The binder covers a patch of aminoglycoside N(6')-acetyltransferase type 1 made up of a largely acidic helical face and the loops beside it. The binder itself is a 66-residue miniprotein that meets this patch with two helices. All structures and binding outcomes here are computed, not measured.

Target sequence: MAAPYHFRPMTTADLPQIRRWLALPHVREWWGDPDEQYTLVSGDLDEPAMDQFIVGFAGKDVGYIQCYSLTAWNSGFGEHPEGTRGIDLFIGEPDMIAGGHGSALIRAFVDARLADGAPRVVTDPDPANPRAIRAYEKAGFARVRLVDTPDGTALLMVRDA

Starting binder: MNEELKQIIAEMKETISQIRELQEWLEEYGADPNDPDVIAAKAEIKILFKEIRQLRALWFEVKAAQ

Co-folded model of the target and the binder:
């Protein structure tokens, strides 16, 4: 297989695994309260502006990516080209945390979104999370500015087509 | 943080808690999609998510006015 990562649409059948991953310390550290996040992630299955994916590697489910329409979502991120997509993600399986998987799966996912016509992809990691920032930089994102959000200060990062 | 901004966040979290209670009810009792109570719970969840988006927009308006 030419690409080692697969991205399949999430369904309700995946929700028990999402709940389990959200409770793990390495996910909870940056995503926050697992019950609150489960409520939001499960509810987003019905949100047309949100696309949700399970990340696969070597035939195993390893993580979660959500990809939203920036124009349909009040992000507080300022002006961006029409069709810009935002992403947020976590690696669920602990043995996948190191070894370059973060940047590699981000790059694979974002390459596909840009190839499919998105003019830009944005993300907003916690500025205190250097592992995520480095993974996004390795995936071709550039830092733009700090933004205040209801969830705290975020670092807006972008990758253009 | 401004007290108005804190209040908006508190309202968002209260709304999320209401959604969680409805989702938990649906997990236990929501097997029949034609049950009127199931339909009503799903409709209420949609209303509550709309409220979260409205509160988020308000937060940004208030923040920008500071």
């Amino acid at each position: 297989m030419a690409a080692p990562y697969h991205f399949r649409p999430m369904t309700t059948a995946d929700l028990p695994q999402i709940r389990r991953w959200l409770a793990l310390p390495h996910v909870r550290e940056w995503w926050g309260d697992p019950d609150e996040q489960y409520t939001l992630v499960s509810g987003d299955l019905d949100e047309p502006a949100m696309d949700q994916f399970i990340v696969g590697f070597a035939g195993k489910d390893v993580g979660y990516i959500q990809c939203y329409s920036l124009t349909a979502w009040n992000s507080g991120f300022g002006e961006h080209p029409e069709g810009t997509r935002g992403i947020d993600l976590f690696i669920g399986e602990p043995d996948m945390i190191a070894g370059g998987h973060g940047s590699a799966l981000i790059r694979a996912f974002v390459d596909a979104r840009l190839a499919d016509g998105a003019p830009r992809v944005v993300t907003d990691p916690d500025p205190a999370n250097p592992r995520a920032i480095r993974a996004y930089e390795k995936a071709g994102f550039a830092r733009v500015r700090l933004v205040d959000t209801p969830d705290g200060t975020a670092l807006l990062m972008v990758r253009d087509a | 943080m401004n007290e108005e901004l804190k209040q908006i966040i508190a309202e968002m979290k209260e709304t999320i808690s209401q959604i969680r209670e409805l989702q938990e009810w649906l997990e236990e009792y929501g097997a029949d999609p034609n049950d009127p109570d199931v339909i009503a719970a799903k409709a209420e969840i949609k209303i509550l998510f709309k409220e979260i988006r409205q509160l988020r927009a308000l937060w940004f308006e208030v923040k920008a006015a500071q």

Each step changes the binder and is compared with the baseline, the best design so far.

## Step 1: Phe60Tyr

Q: What does Phe60Tyr do in the binder's second helix?

A: Predicted binding is about the same, so the baseline stays. Phenylalanine lies against the target's Asn74, Ser75, Gly76, Thr149 and Pro150. Tyrosine keeps Gly76 and Pro150 and hydrogen-bonds to Asn74, but the binder's Gln23 and Arg56 lose hydrogen bonds to the target backbone. Gains and losses may cancel.

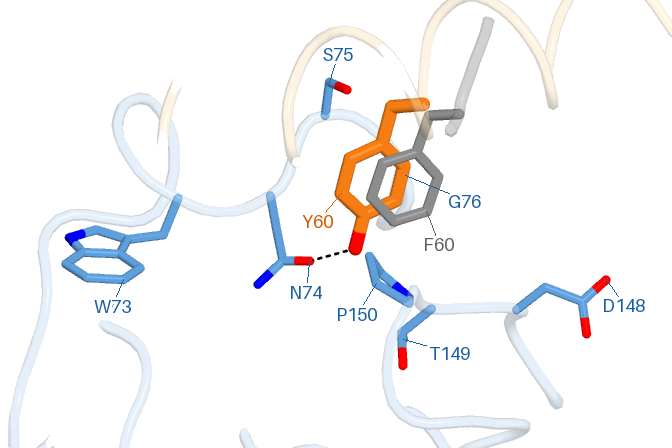
Phe60Tyr near target Asn74, Gly76 and Pro150, with the old side chain gray, the new one orange and target residues blue. Throughout, dashed lines are the polar contacts of just the one model drawn; the text counts only contacts that most of the models share.

## Step 2: Phe60Asp

Q: How does Phe60Asp fare at the same position?

A: It is a far poorer predicted binder and is dropped. Aspartate only grazes target residues Asn74 to Gly76 and leaves Thr149 and Pro150, while several contacts from the binder's first helix disappear. Since tyrosine is tolerated, these loops probably favor a broad ring over a small, charged group.

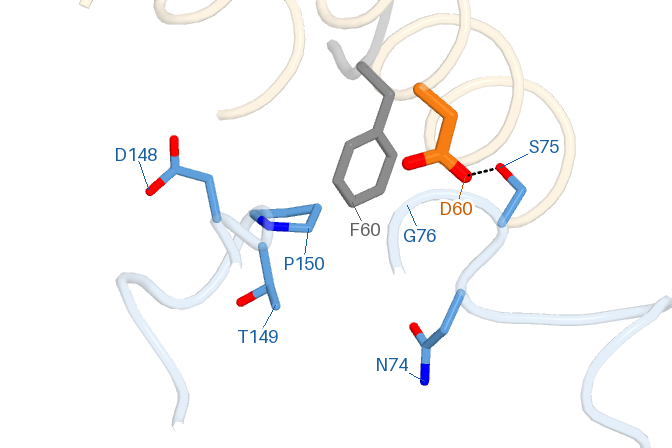
Phe60Asp beside target Asn74, Ser75, Gly76 and Pro150.

## Step 3: Lys13Arg

Q: What follows from Lys13Arg in the first helix?

A: The variant is predicted to bind about equally well, and lysine stays. Its salt bridge with target Glu36 gives way to a glancing contact from arginine, suggesting that the bridge contributes little.

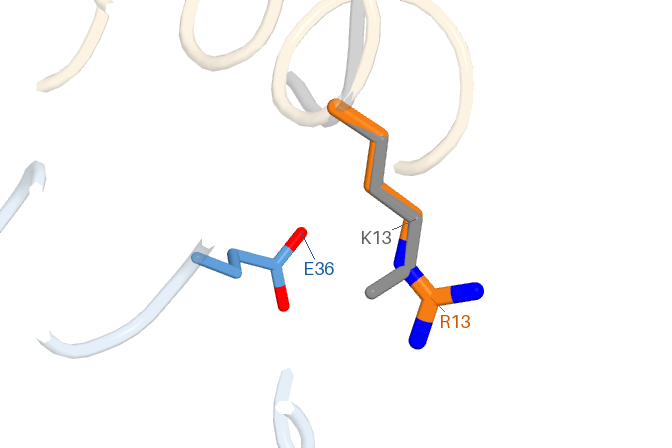
Lys13Arg beside target Glu36.

## Step 4: Trp59Glu

Q: How does the complex respond to Trp59Glu in the second helix?

A: The change is predicted to destabilize it greatly and is not kept. Tryptophan rests on the target's Asp148, Thr149 and Pro150, whereas the glutamate variant cannot be placed reliably. Losing a large ring and bringing negative charge near Asp148 are both plausible causes.

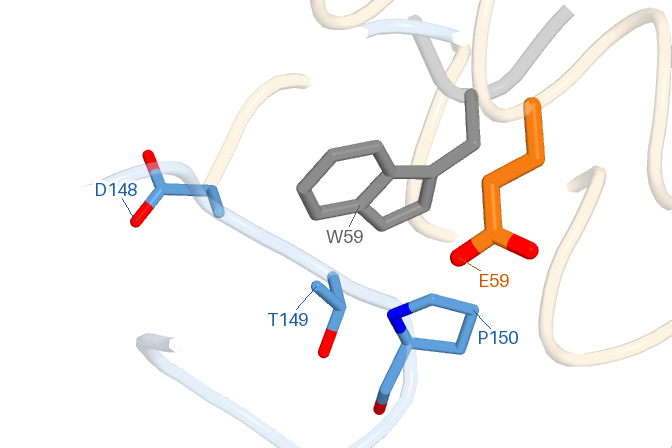
Trp59Glu with target Asp148, Thr149 and Pro150.

## Step 5: Ile19Leu/Arg53Ala

Q: What comes of Ile19Leu/Arg53Ala, one change in each helix?

A: Predicted binding holds level, and neither is carried forward. Leucine sits against target Thr39 as isoleucine does, while alanine gives up the salt bridge to target Glu47. The binder's Arg56 and Phe60 also lose contacts with target Asn74 and Ser75, respectively. The bridge seems dispensable, although the paired changes could offset each other.

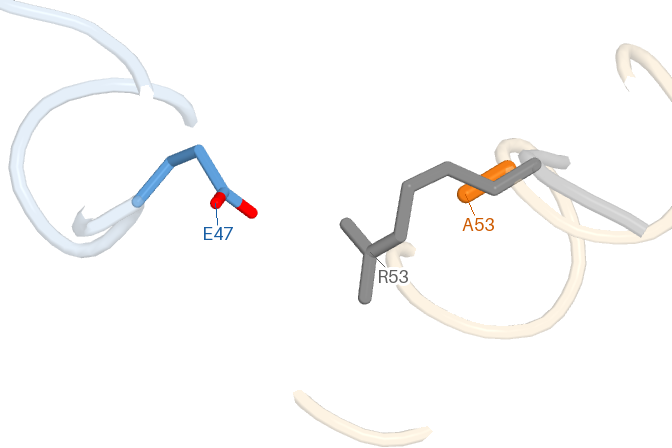
Arg53Ala with target Glu47.

## Step 6: Asn2Ser

Q: What is the effect of Asn2Ser, in the loop at the binder's amino terminus?

A: The result is a better predicted binder and becomes the baseline. Neither side chain makes lasting contact with the target, so the contacts do not explain the gain.

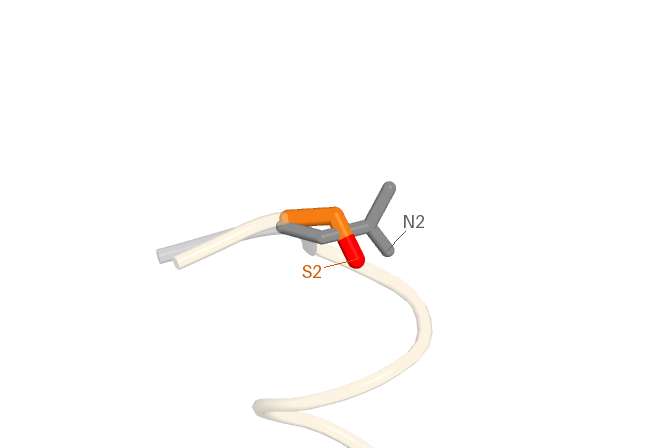
Asn2Ser, with no target residue near enough to draw.

## Step 7: Ile19Val/Arg20Lys

Q: How does Ile19Val/Arg20Lys, in the first helix, compare with the new baseline?

A: It is predicted to bind better, and both changes are kept. The smaller valine still meets target Thr39. Lysine lies against target Asp35 and Thr39 but lacks arginine's salt bridge to Asp35, and binder Gln23 loses its hydrogen bond to target Ser42. These losses do not account for the gain, and neither change can be credited alone.

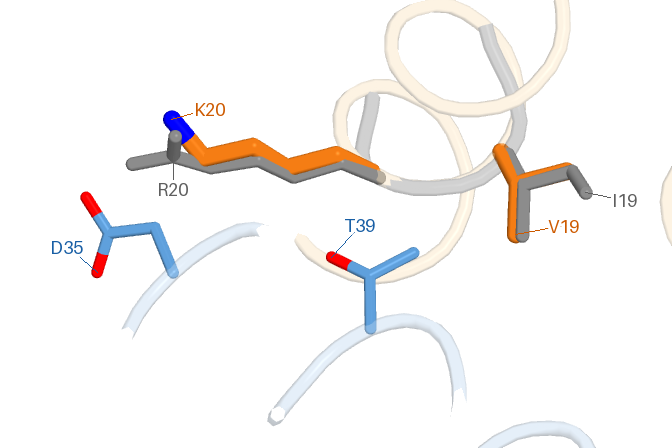
Ile19Val/Arg20Lys beside target Asp35 and Thr39.

## Step 8: Trp59Leu

Q: What happens with Trp59Leu, which puts an aliphatic side chain in the second helix?

A: This variant is predicted to bind far worse, so tryptophan stays. No dependable bound arrangement emerges with leucine. Hydrophobicity alone seems insufficient at target Asp148, Thr149 and Pro150, perhaps because a flat aromatic face suits the proline ring.

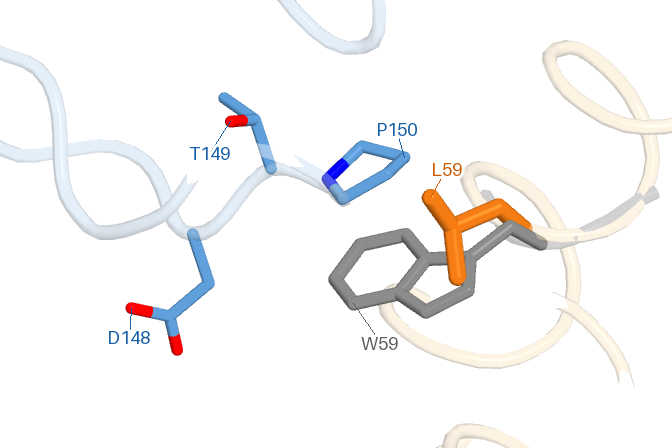
Trp59Leu, with the variant laid onto the earlier design's pose, near target Asp148, Thr149 and Pro150.

## Step 9: Met12Ala

Q: What does shortening a first-helix side chain through Met12Ala do?

A: It leaves predicted binding much the same and is not adopted. Methionine's contact with target Pro150 goes, while binder Gln23 regains its hydrogen bond to target Ser42. Methionine may matter little because other binder residues also cover that proline.

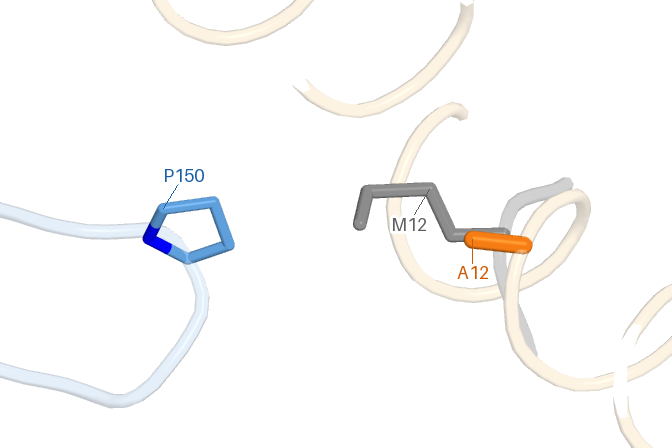
Met12Ala beside target Pro150.

## Step 10: Arg53Ile

Q: How does Arg53Ile fare in the second helix?

A: It is a comparable predicted binder, and the baseline stands. Here arginine forms a salt bridge with target Asp44 and leans on target Trp73; isoleucine keeps only the latter contact. Binder Phe49 now reaches target Asp44, and the backbone of binder Ala57 hydrogen-bonds to target Asn74. As in step 5, positive charge at this position appears optional.

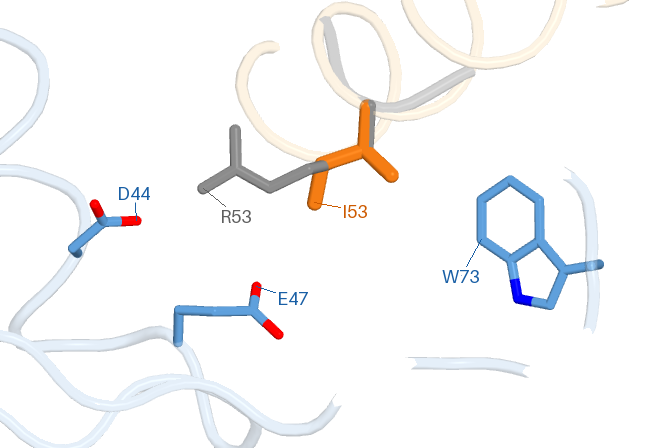
Arg53Ile among target Asp44, Glu47 and Trp73.

## Step 11: Gln23Ala

Q: What is the result of Gln23Ala in the first helix?

A: It is predicted to destabilize the complex, so glutamine remains. Glutamine touches target Thr39 and hydrogen-bonds to its backbone. Alanine holds no stable contact, and binder Arg53 also loses touch with target Trp73. The amide's reach and hydrogen bonding probably help secure this helix.

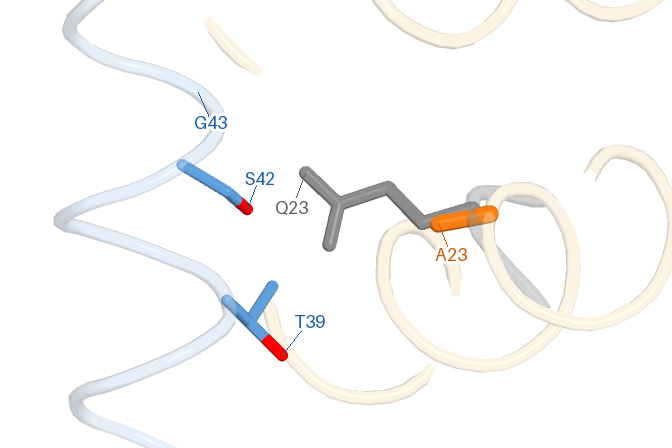
Gln23Ala near target Thr39, Ser42 and Gly43.

## Step 12: Phe49Met

Q: Where does Phe49Met, in the second helix, leave the design?

A: The design is predicted to bind better and becomes the baseline. Methionine keeps the ring's contacts with target Leu40 and Gly43 and adds Asp44. Binder Arg56 gains packing against target Trp73 and hydrogen bonds to its backbone and to target Asn74, though binder Phe60 loses target Ser75. A flexible side chain may let the helix settle more snugly.

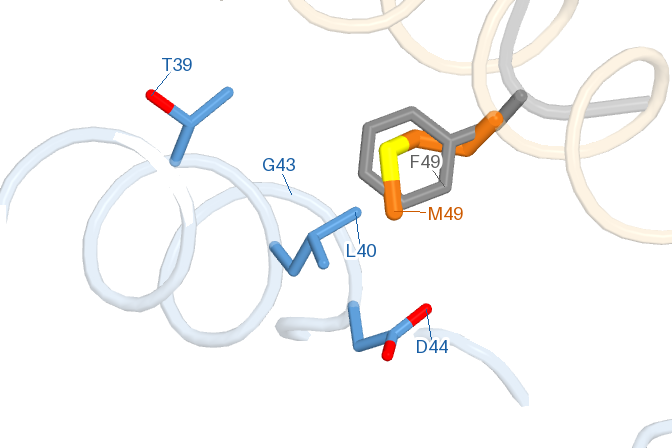
Phe49Met with target Leu40, Gly43 and Asp44.

## Step 13: Lys63Asn

Q: What does Lys63Asn do near the end of the second helix?

A: Predicted binding hardly moves, and lysine is retained. It contacts target Asp148 and forms a salt bridge there, whereas asparagine only brushes that residue. Water may compete well for this charge pair, leaving little net benefit.

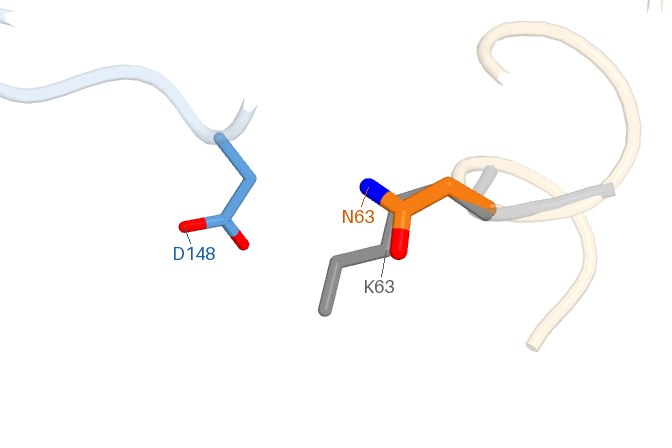
Lys63Asn beside target Asp148.

## Step 14: Lys13Leu

Q: How does Lys13Leu, which removes a charge from the first helix, turn out?

A: It is predicted to bind about as well as the baseline, which stays. Leucine loses the salt bridge and scarcely reaches target Glu36. Together with step 3, this suggests that the position is permissive.

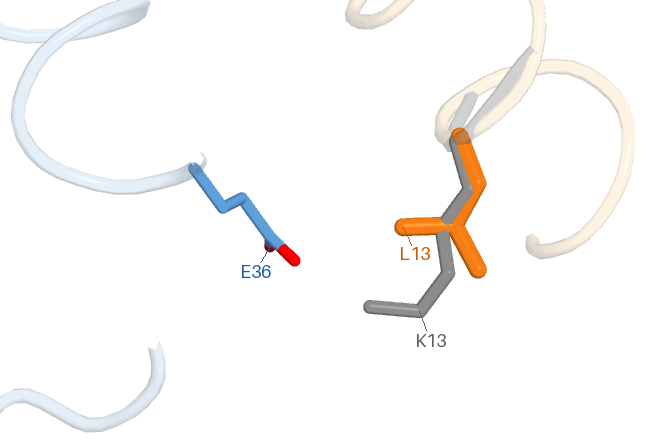
Lys13Leu beside target Glu36.

## Step 15: Ile9Trp

Q: What comes of adding bulk to the first helix with Ile9Trp?

A: The complex's predicted stability is essentially unchanged, so isoleucine stays. Tryptophan retains contact with target Pro150 and adds a hydrogen bond to its backbone, while binder Lys13 gains packing against target Glu36. The added contacts bring no evident benefit.

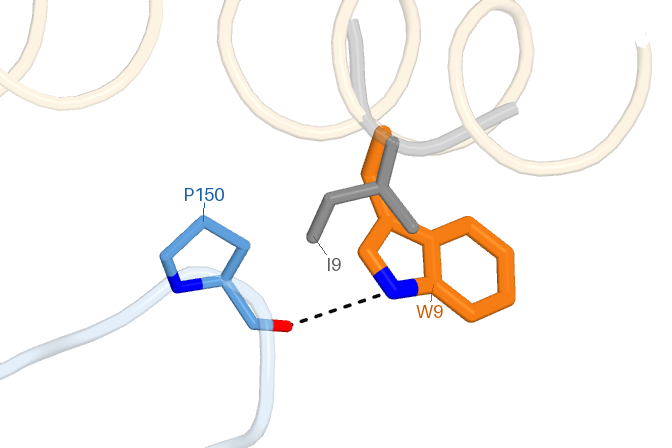
Ile9Trp beside target Pro150.

## Step 16: Trp59Lys

Q: What happens when Trp59Lys adds a positive charge to the second helix?

A: The variant is a much poorer predicted binder and is set aside. Lysine keeps target Thr149 but trades Asp148 and Pro150 for Gly76 and Phe77. Binder Arg56 loses its hold on target Trp73 and Asn74. A new salt bridge from binder Lys20 to target Asp35 and contact between binder Ile52 and target Leu40 do not compensate. Acidic, aliphatic and basic replacements all fare badly, pointing to loss of the indole ring as the common cause.

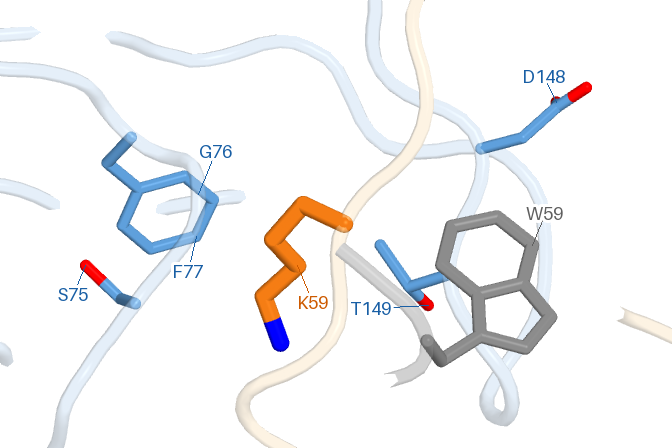
Trp59Lys, with the old binder laid onto the new pose, near target Gly76, Phe77 and Thr149.

## What the target wants

The best design, from step 12, carries Asn2Ser/Ile19Val/Arg20Lys/Phe49Met and is predicted to bind far better than the start, with a confidently modelled interface.

Final binder: MSEELKQIIAEMKETISQVKELQEWLEEYGADPNDPDVIAAKAEIKILMKEIRQLRALWFEVKAAQ

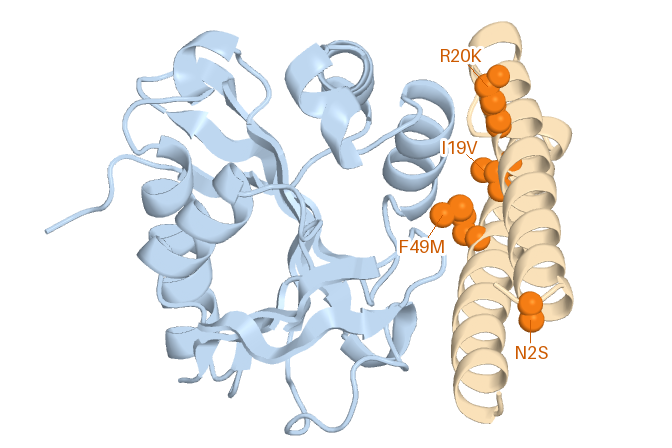
The final complex, with the target pale blue, the binder pale orange and side chains that differ from the start as orange spheres.

The predictions favor aromatic side chains against the target's loops around Gly76 and Pro150: tryptophan at binder position 59, and phenylalanine or tyrosine at 60. On the target's helical face, they favor binder Gln23 hydrogen-bonding to the backbone of target Thr39, and flexible methionine over phenylalanine at binder position 49. Binder Ser2 and the Val19/Lys20 pair are also preferred, for unclear reasons. Binder Ile16, Glu27 and Arg56 contribute contacts, but their alternatives are untested.

Binder positions 9, 12, 13, 53 and 63 tolerate the changes tried, and the salt bridges from the last three appear individually expendable despite the acidic surface. The predictions argue against replacing binder Trp59, putting a small acidic residue at 60, or trimming away the amide at 23.